User: A cysteine in a loop, next to a lysine-rich helix, marks this site on a Pseudomonas lysozyme inhibitor of the LprI family. What does a 77-residue minibinder need there?

The target: MKKILFFAISFALLTQTAYSETGSNSNIDCSIQVDSQGIYECAKKKAKIADKILNEEYRNLKRRISSNYRGEPKLKEDTLKNLANSQNTWIKLRDSNCSLESIEIEKGTQAFETTNNNCIADESQKRTLYLKKLQPVLQ

The starting binder: NDFFNQEGLSGEAKIYLSAVPMLDDEDDIGFLLDMVKEDKDLSTQEKIIVAQEIYQKTKDPKIKARVEAYIQELLSQ

Modelled complex:
Amino acid sequence: MKKILFFAISFALLTQTAYSETGSNSNIDCSIQVDSQGIYECAKKKAKIADKILNEEYRNLKRRISSNYRGEPKLKEDTLKNLANSQNTWIKLRDSNCSLESIEIEKGTQAFETTNNNCIADESQKRTLYLKKLQPVLQ
Amino acid sequence: NDFFNQEGLSGEAKIYLSAVPMLDDEDDIGFLLDMVKEDKDLSTQEKIIVAQEIYQKTKDPKIKARVEAYIQELLSQ
Repeated sequence: MKKILFFAISFALLTQTAYSETGSNSNIDCSIQVDSQGIYECAKKKAKIADKILNEEYRNLKRRISSNYRGEPKLKEDTLKNLANSQNTWIKLRDSNCSLESIEIEKGTQAFETTNNNCIADESQKRTLYLKKLQPVLQ
Repeated sequence: NDFFNQEGLSGEAKIYLSAVPMLDDEDDIGFLLDMVKEDKDLSTQEKIIVAQEIYQKTKDPKIKARVEAYIQELLSQ
């Protein structure tokens, strides 16, 4: 149904792209933020950065596997599939566990988002460390 | 990177060191410094090492000033 792009109108109305960049000052020093708005913004930014670092480490690991097993296409394929499944399952677990840690805080509040984002940041840093430790084994 | 291959570097320090060259957005570089300052698993020496790499990476004079102030604070302890 290529000519029925009224779903594309819905995508064009997606304000998600407009509000994804409404963040505060890019050079906030989070070590000195003491009010609730600053604490909320810093937790959100830390979760974003920790997730970005994790995704880059995941890509680095995929590249290393592809290079190390280029002469063994079956092993490469199986290893990359296992890694992708492990990562996708872990992301779901992270998000569920962070929701559980925030369960007594009302959803839609800054207190909820702060607790949830701090949890995401911490868990993402732990996962990044795990993926870096895998690299020596897979070399 | 033999300069960073000091014995006893924690896994956390190695994460930050490998992340520095990957960040091109000055906002992200500034928040990496904040993450270093708050990380309880980094030693004082590890914080200095990572902060020095952030200093070399950033082009933002405000971030350079923050890094300099932070390193001086750590050295005075």

Reply: Each variant can be compared with the parent sequence, the best design so far. All structures and binding outcomes here come from computation, not measurement.

User: What does D27E do in the binder's third helix?

Reply: Predicted binding is about the same. Glutamate keeps aspartate's salt bridge to target K45 and also rests against S26, so either acid seems to fit. The parent keeps D27.

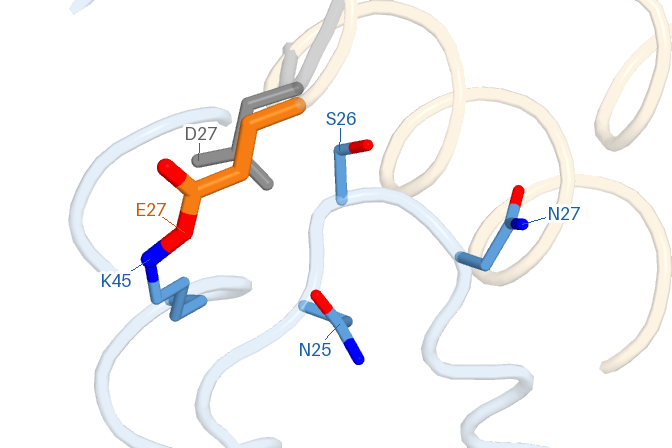
D27E near target N25, S26, N27 and K45, with the old side chain gray, the new one orange and target residues blue. In every panel, a dashed line is a polar contact in that particular model; some don't hold up in repeat predictions, and the text doesn't count them.

User: And K37L, further along that helix?

Reply: This variant is a poorer predicted binder, so K37 stays. Lysine forms a salt bridge with target D29 and a hydrogen bond with S31. Leucine's side chain can supply neither, though the variant cannot be placed reliably enough to describe its contacts.

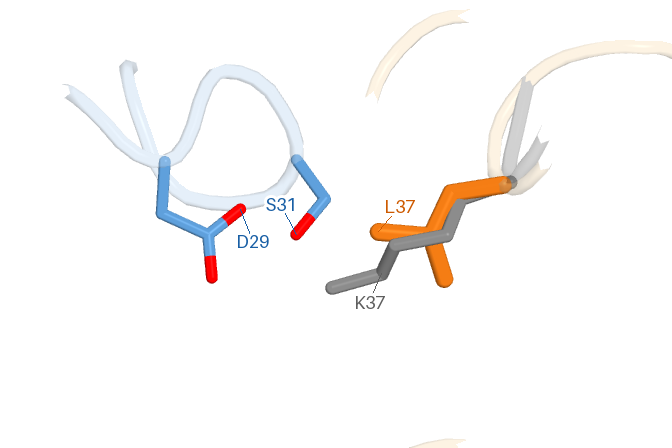
K37L overlaid on the parent's pose, with target D29 and S31.

User: What about D34I, one turn back?

Reply: The modelled interaction hardly changes, and the mutation is dropped. Aspartate hydrogen-bonds to the backbone of target C30 but lies near the like-charged D29. Isoleucine removes that charge and still touches C30, but the backbone bond goes, the binder moves, and its K37 loses the bond to target S31. Gains and losses may cancel.

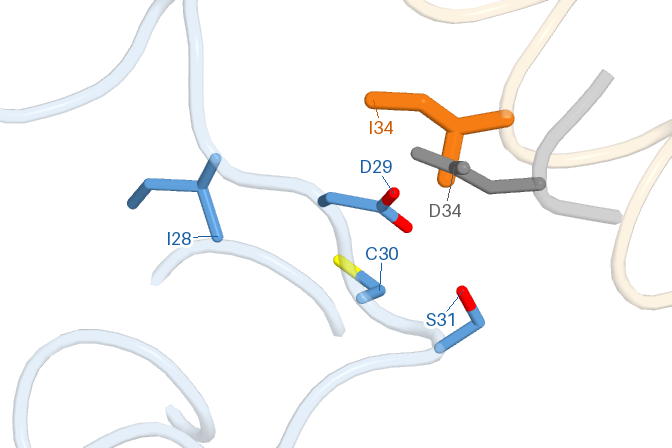
D34I beside target I28, D29, C30 and S31.

User: And D34S?

Reply: It is expected to be a stronger binder and becomes the parent. Serine hydrogen-bonds to the backbone of both target I28 and C30. Binder M22 also gains contact with target I53, and binder R66 bonds to the target's N27 backbone. Set beside isoleucine, this suggests that shedding the charge helps when hydrogen bonding survives.

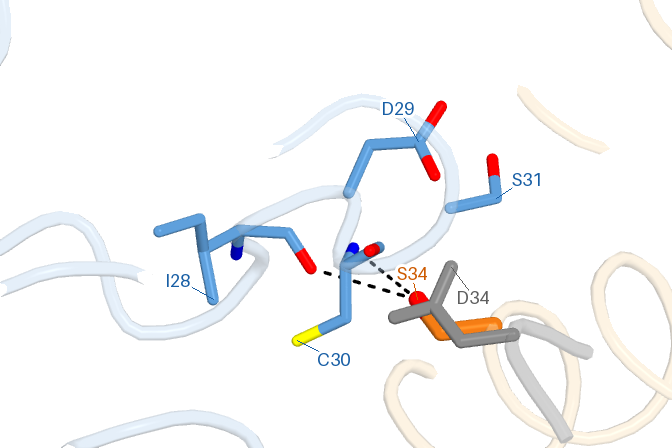
D34S beside target I28, D29, C30 and S31.

User: How does D28S fare, early in the same helix?

Reply: The modelled interaction gets much weaker, so D28 remains. In this parent it forms salt bridges with target K45 and K52 and lies against I49. Serine only grazes I49 and K52, and the binder shifts. These lysines probably need an acidic partner.

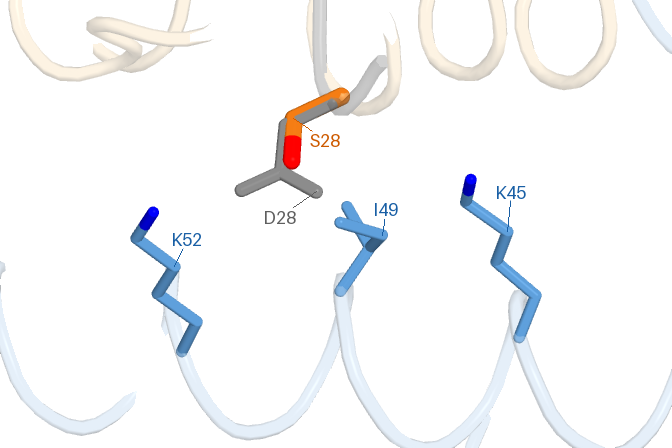
D28S with target K45, I49 and K52.

User: What happens with E12L in the second helix?

Reply: It is a better predicted binder and is carried forward. Glutamate only brushes target Q125 and L129, whereas leucine settles against Q125. A nonpolar side chain may cover this helix surface better than a charge with no partner.

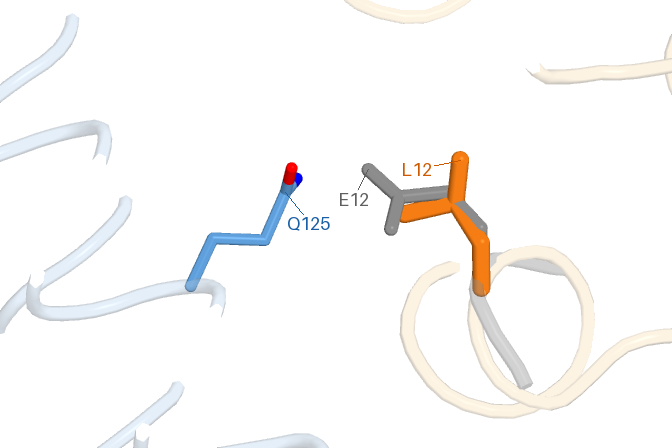
E12L near target Q125, with the old binder overlaid on the new pose.

User: And F31Q, in the middle of the third helix?

Reply: This is expected to be a far weaker binder, and it is set aside. Phenylalanine touches target I28, C30, C42, K45, K46 and I49. Glutamine retains only K45, K46 and I49. Binder D28 also loses its bridge to target K45, although binder D60 gains a bond to target N27. A polar amide probably suits this greasy patch poorly.

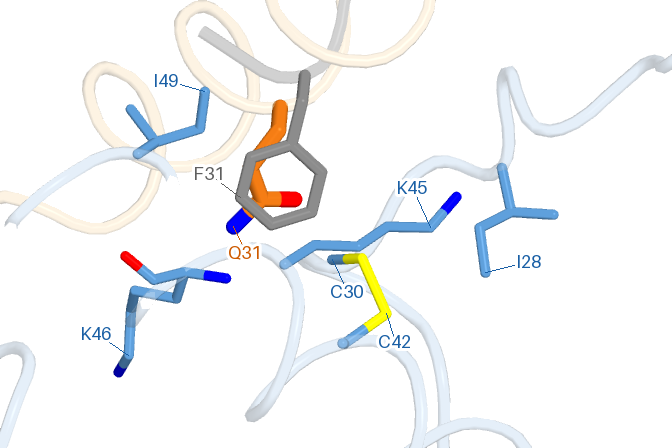
F31Q among target I28, C30, C42, K45, K46 and I49.

User: What of E68Q in the fifth helix?

Reply: Predicted binding stays level, and the parent keeps E68. Neither side chain has lasting contact with the target, so the charge appears to matter little.

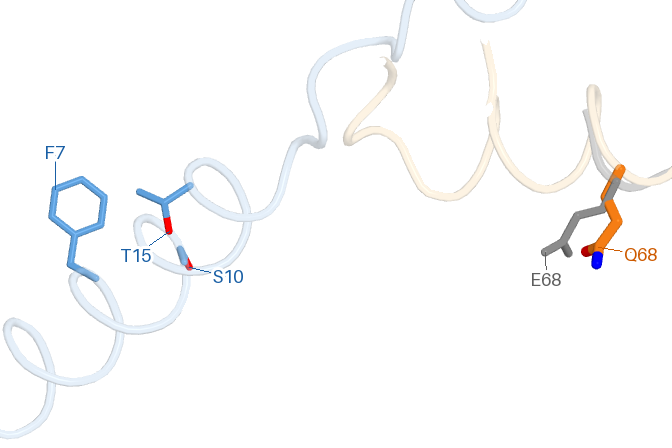
E68Q, with target F7, S10 and T15 drawn.

User: Back at position 27, what does D27T do?

Reply: It makes a poorer predicted binder and is not kept. Aspartate now hydrogen-bonds to target S26, while threonine only skims S26 and K45. Binder L23 picks up target K52, but binder F31 loses target K46. Since glutamate is tolerated, an acid seems preferable here.

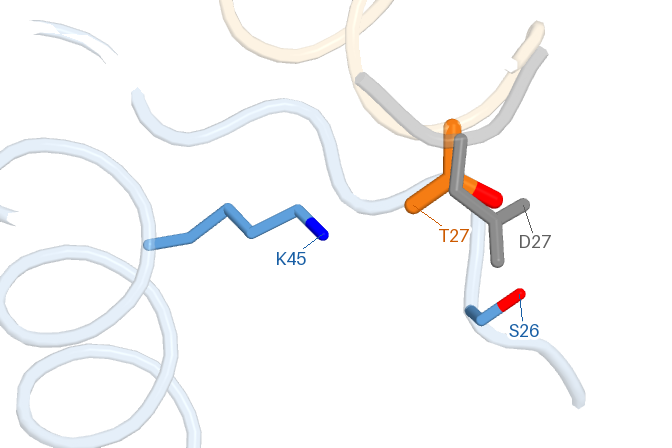
D27T near target S26 and K45.

User: How about Y16F in the second helix?

Reply: The modelled interaction is essentially unchanged, so Y16 stays. Both rings make only slight contact with target Q125, leaving the hydroxyl little to do. Binder D27 gains a bridge to target K45, and binder R66 a bond to the target's S26 backbone, without evident benefit.

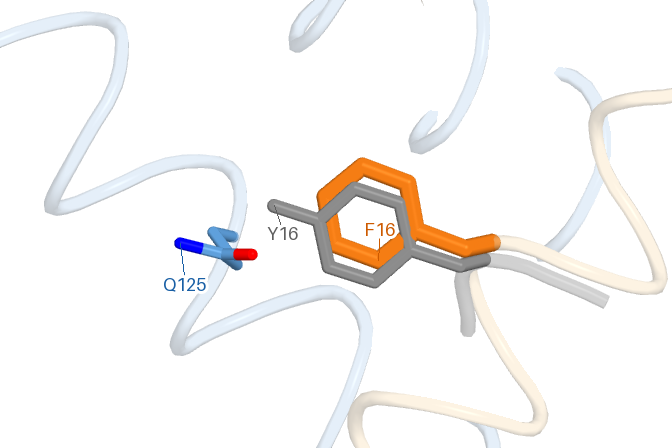
Y16F near target Q125.

User: And G11D, near the start of that helix?

Reply: The modelled interaction gets stronger, and D11 joins the parent. Glycine scarcely reaches target L129, while aspartate lies against K132 as the binder repositions. An acid plausibly suits the nearby lysines, though no salt bridge appears.

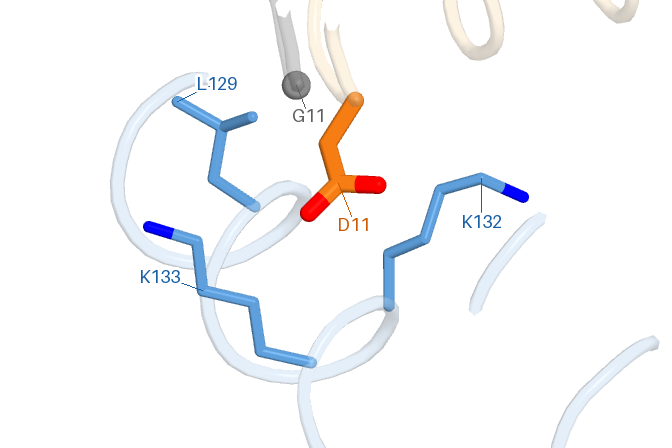
G11D with target L129, K132 and K133.

User: What does Y16F do in this new parent?

Reply: It is expected to bind about equally well, and tyrosine is again retained. This time Y16 hydrogen-bonds to target Q125. Phenylalanine has no persistent contact, the binder moves, and its L12 leaves target Q125. The contacts do not explain why these losses cost so little.

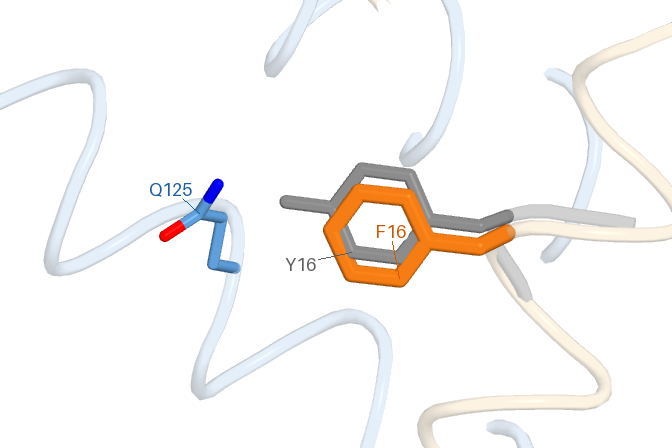
Y16F in the updated parent, near target Q125.

User: What about D39P, in the loop after the third helix?

Reply: This variant is expected to be a weaker binder, so D39 remains. Aspartate hydrogen-bonds to target Q125, while proline holds no contact. The binder shifts, and its M22 loses target K52 and I53. Either the missing bond or proline's constrained backbone could be responsible.

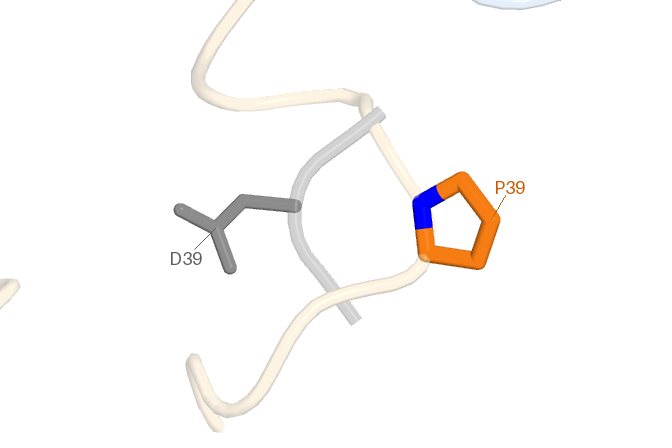
D39P, with the old binder overlaid on the new pose and no target residue close enough to draw.

User: And F31I?

Reply: It is a better predicted binder and becomes the parent. Isoleucine gives up target I28, C30 and C42 but keeps K45, K46 and I49. Glutamine keeps those same neighbours, so nonpolar character probably matters more than reach. The salt bridge to target K45 passes from binder D28 to D27, the bond to target S26 passes from binder D27 to D60, and binder M35 gains target K46. These rearrangements may contribute.

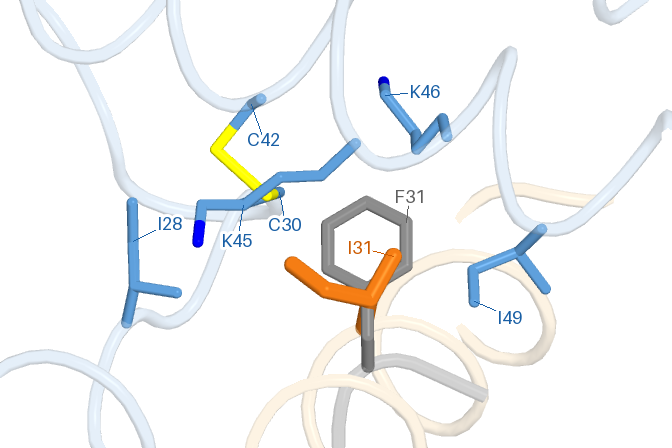
F31I among target I28, C30, C42, K45, K46 and I49.

User: What does A19L do in the second helix?

Reply: The modelled interaction becomes far weaker, and A19 stays. Alanine sits against target I53. Leucine may be too bulky for that space, but the variant has no dependable placement to show a clash.

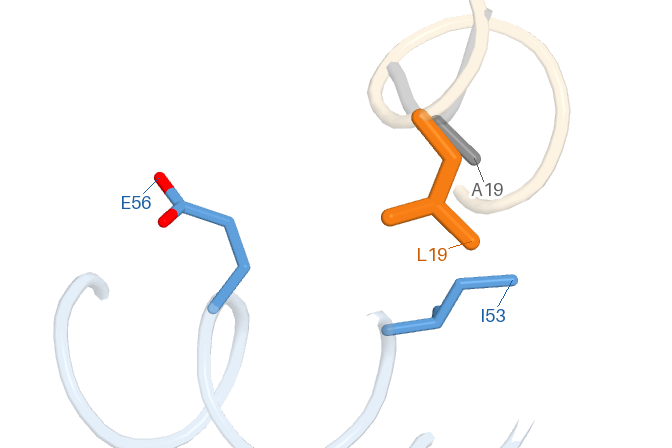
A19L overlaid on the parent's pose, with target I53 and E56.

User: And E38G, at the end of the third helix?

Reply: Predicted binding is much the same, and E38 is retained. Glutamate forms a salt bridge with target K46 and a hydrogen bond to the S31 backbone, both of which glycine loses. The contacts leave this tolerance unexplained.

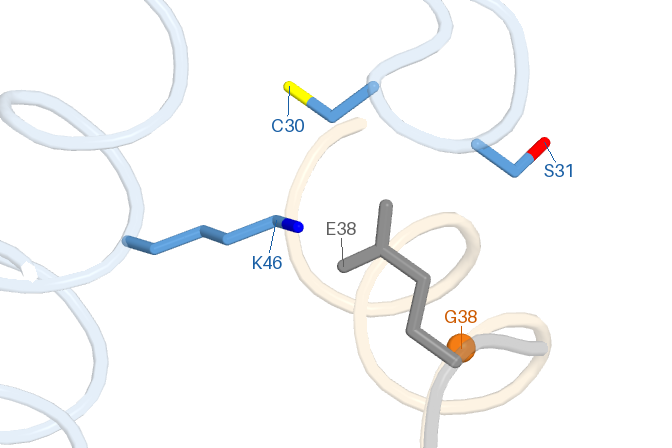
E38G near target C30, S31 and K46.

User: Which design comes out best, and what does this target want?

Reply: The best carries G11D/E12L/F31I/D34S and is a far better predicted binder than the start, with a confidently modelled interface.

Its sequence: NDFFNQEGLSDLAKIYLSAVPMLDDEDDIGILLSMVKEDKDLSTQEKIIVAQEIYQKTKDPKIKARVEAYIQELLSQ

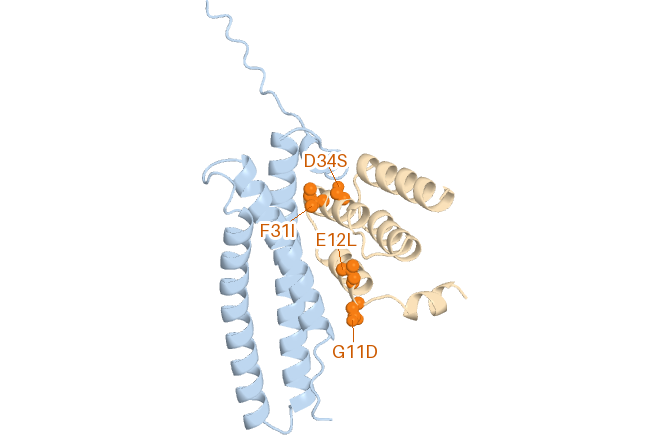
The whole final complex, with the target pale blue, the binder pale orange and side chains that differ from the start as orange spheres.

The predictions favor a nonpolar core bordered by matched charges. Binder position 31 does best with isoleucine against target I49 and the stems of K45 and K46, with binder M35 alongside. Position 19 favors a small alanine against target I53. Acids at binder 27 and 28 suit target K45 and K52.

Along the target's cysteine loop, the predictions favor a small, neutral hydrogen bonder at binder 34 and lysine at 37 opposite target D29. On the target helix spanning Q125 to K132, they favor binder D11 and L12, next to the untested I15, with D39 reaching the target's Q125. Binder Y16's hydroxyl and the charges at 38 and 68 appear dispensable.

The changes to avoid in the binder are a polar amide at 31, bulk at 19, proline at 39, and loss of charge at 27, 28 or 37.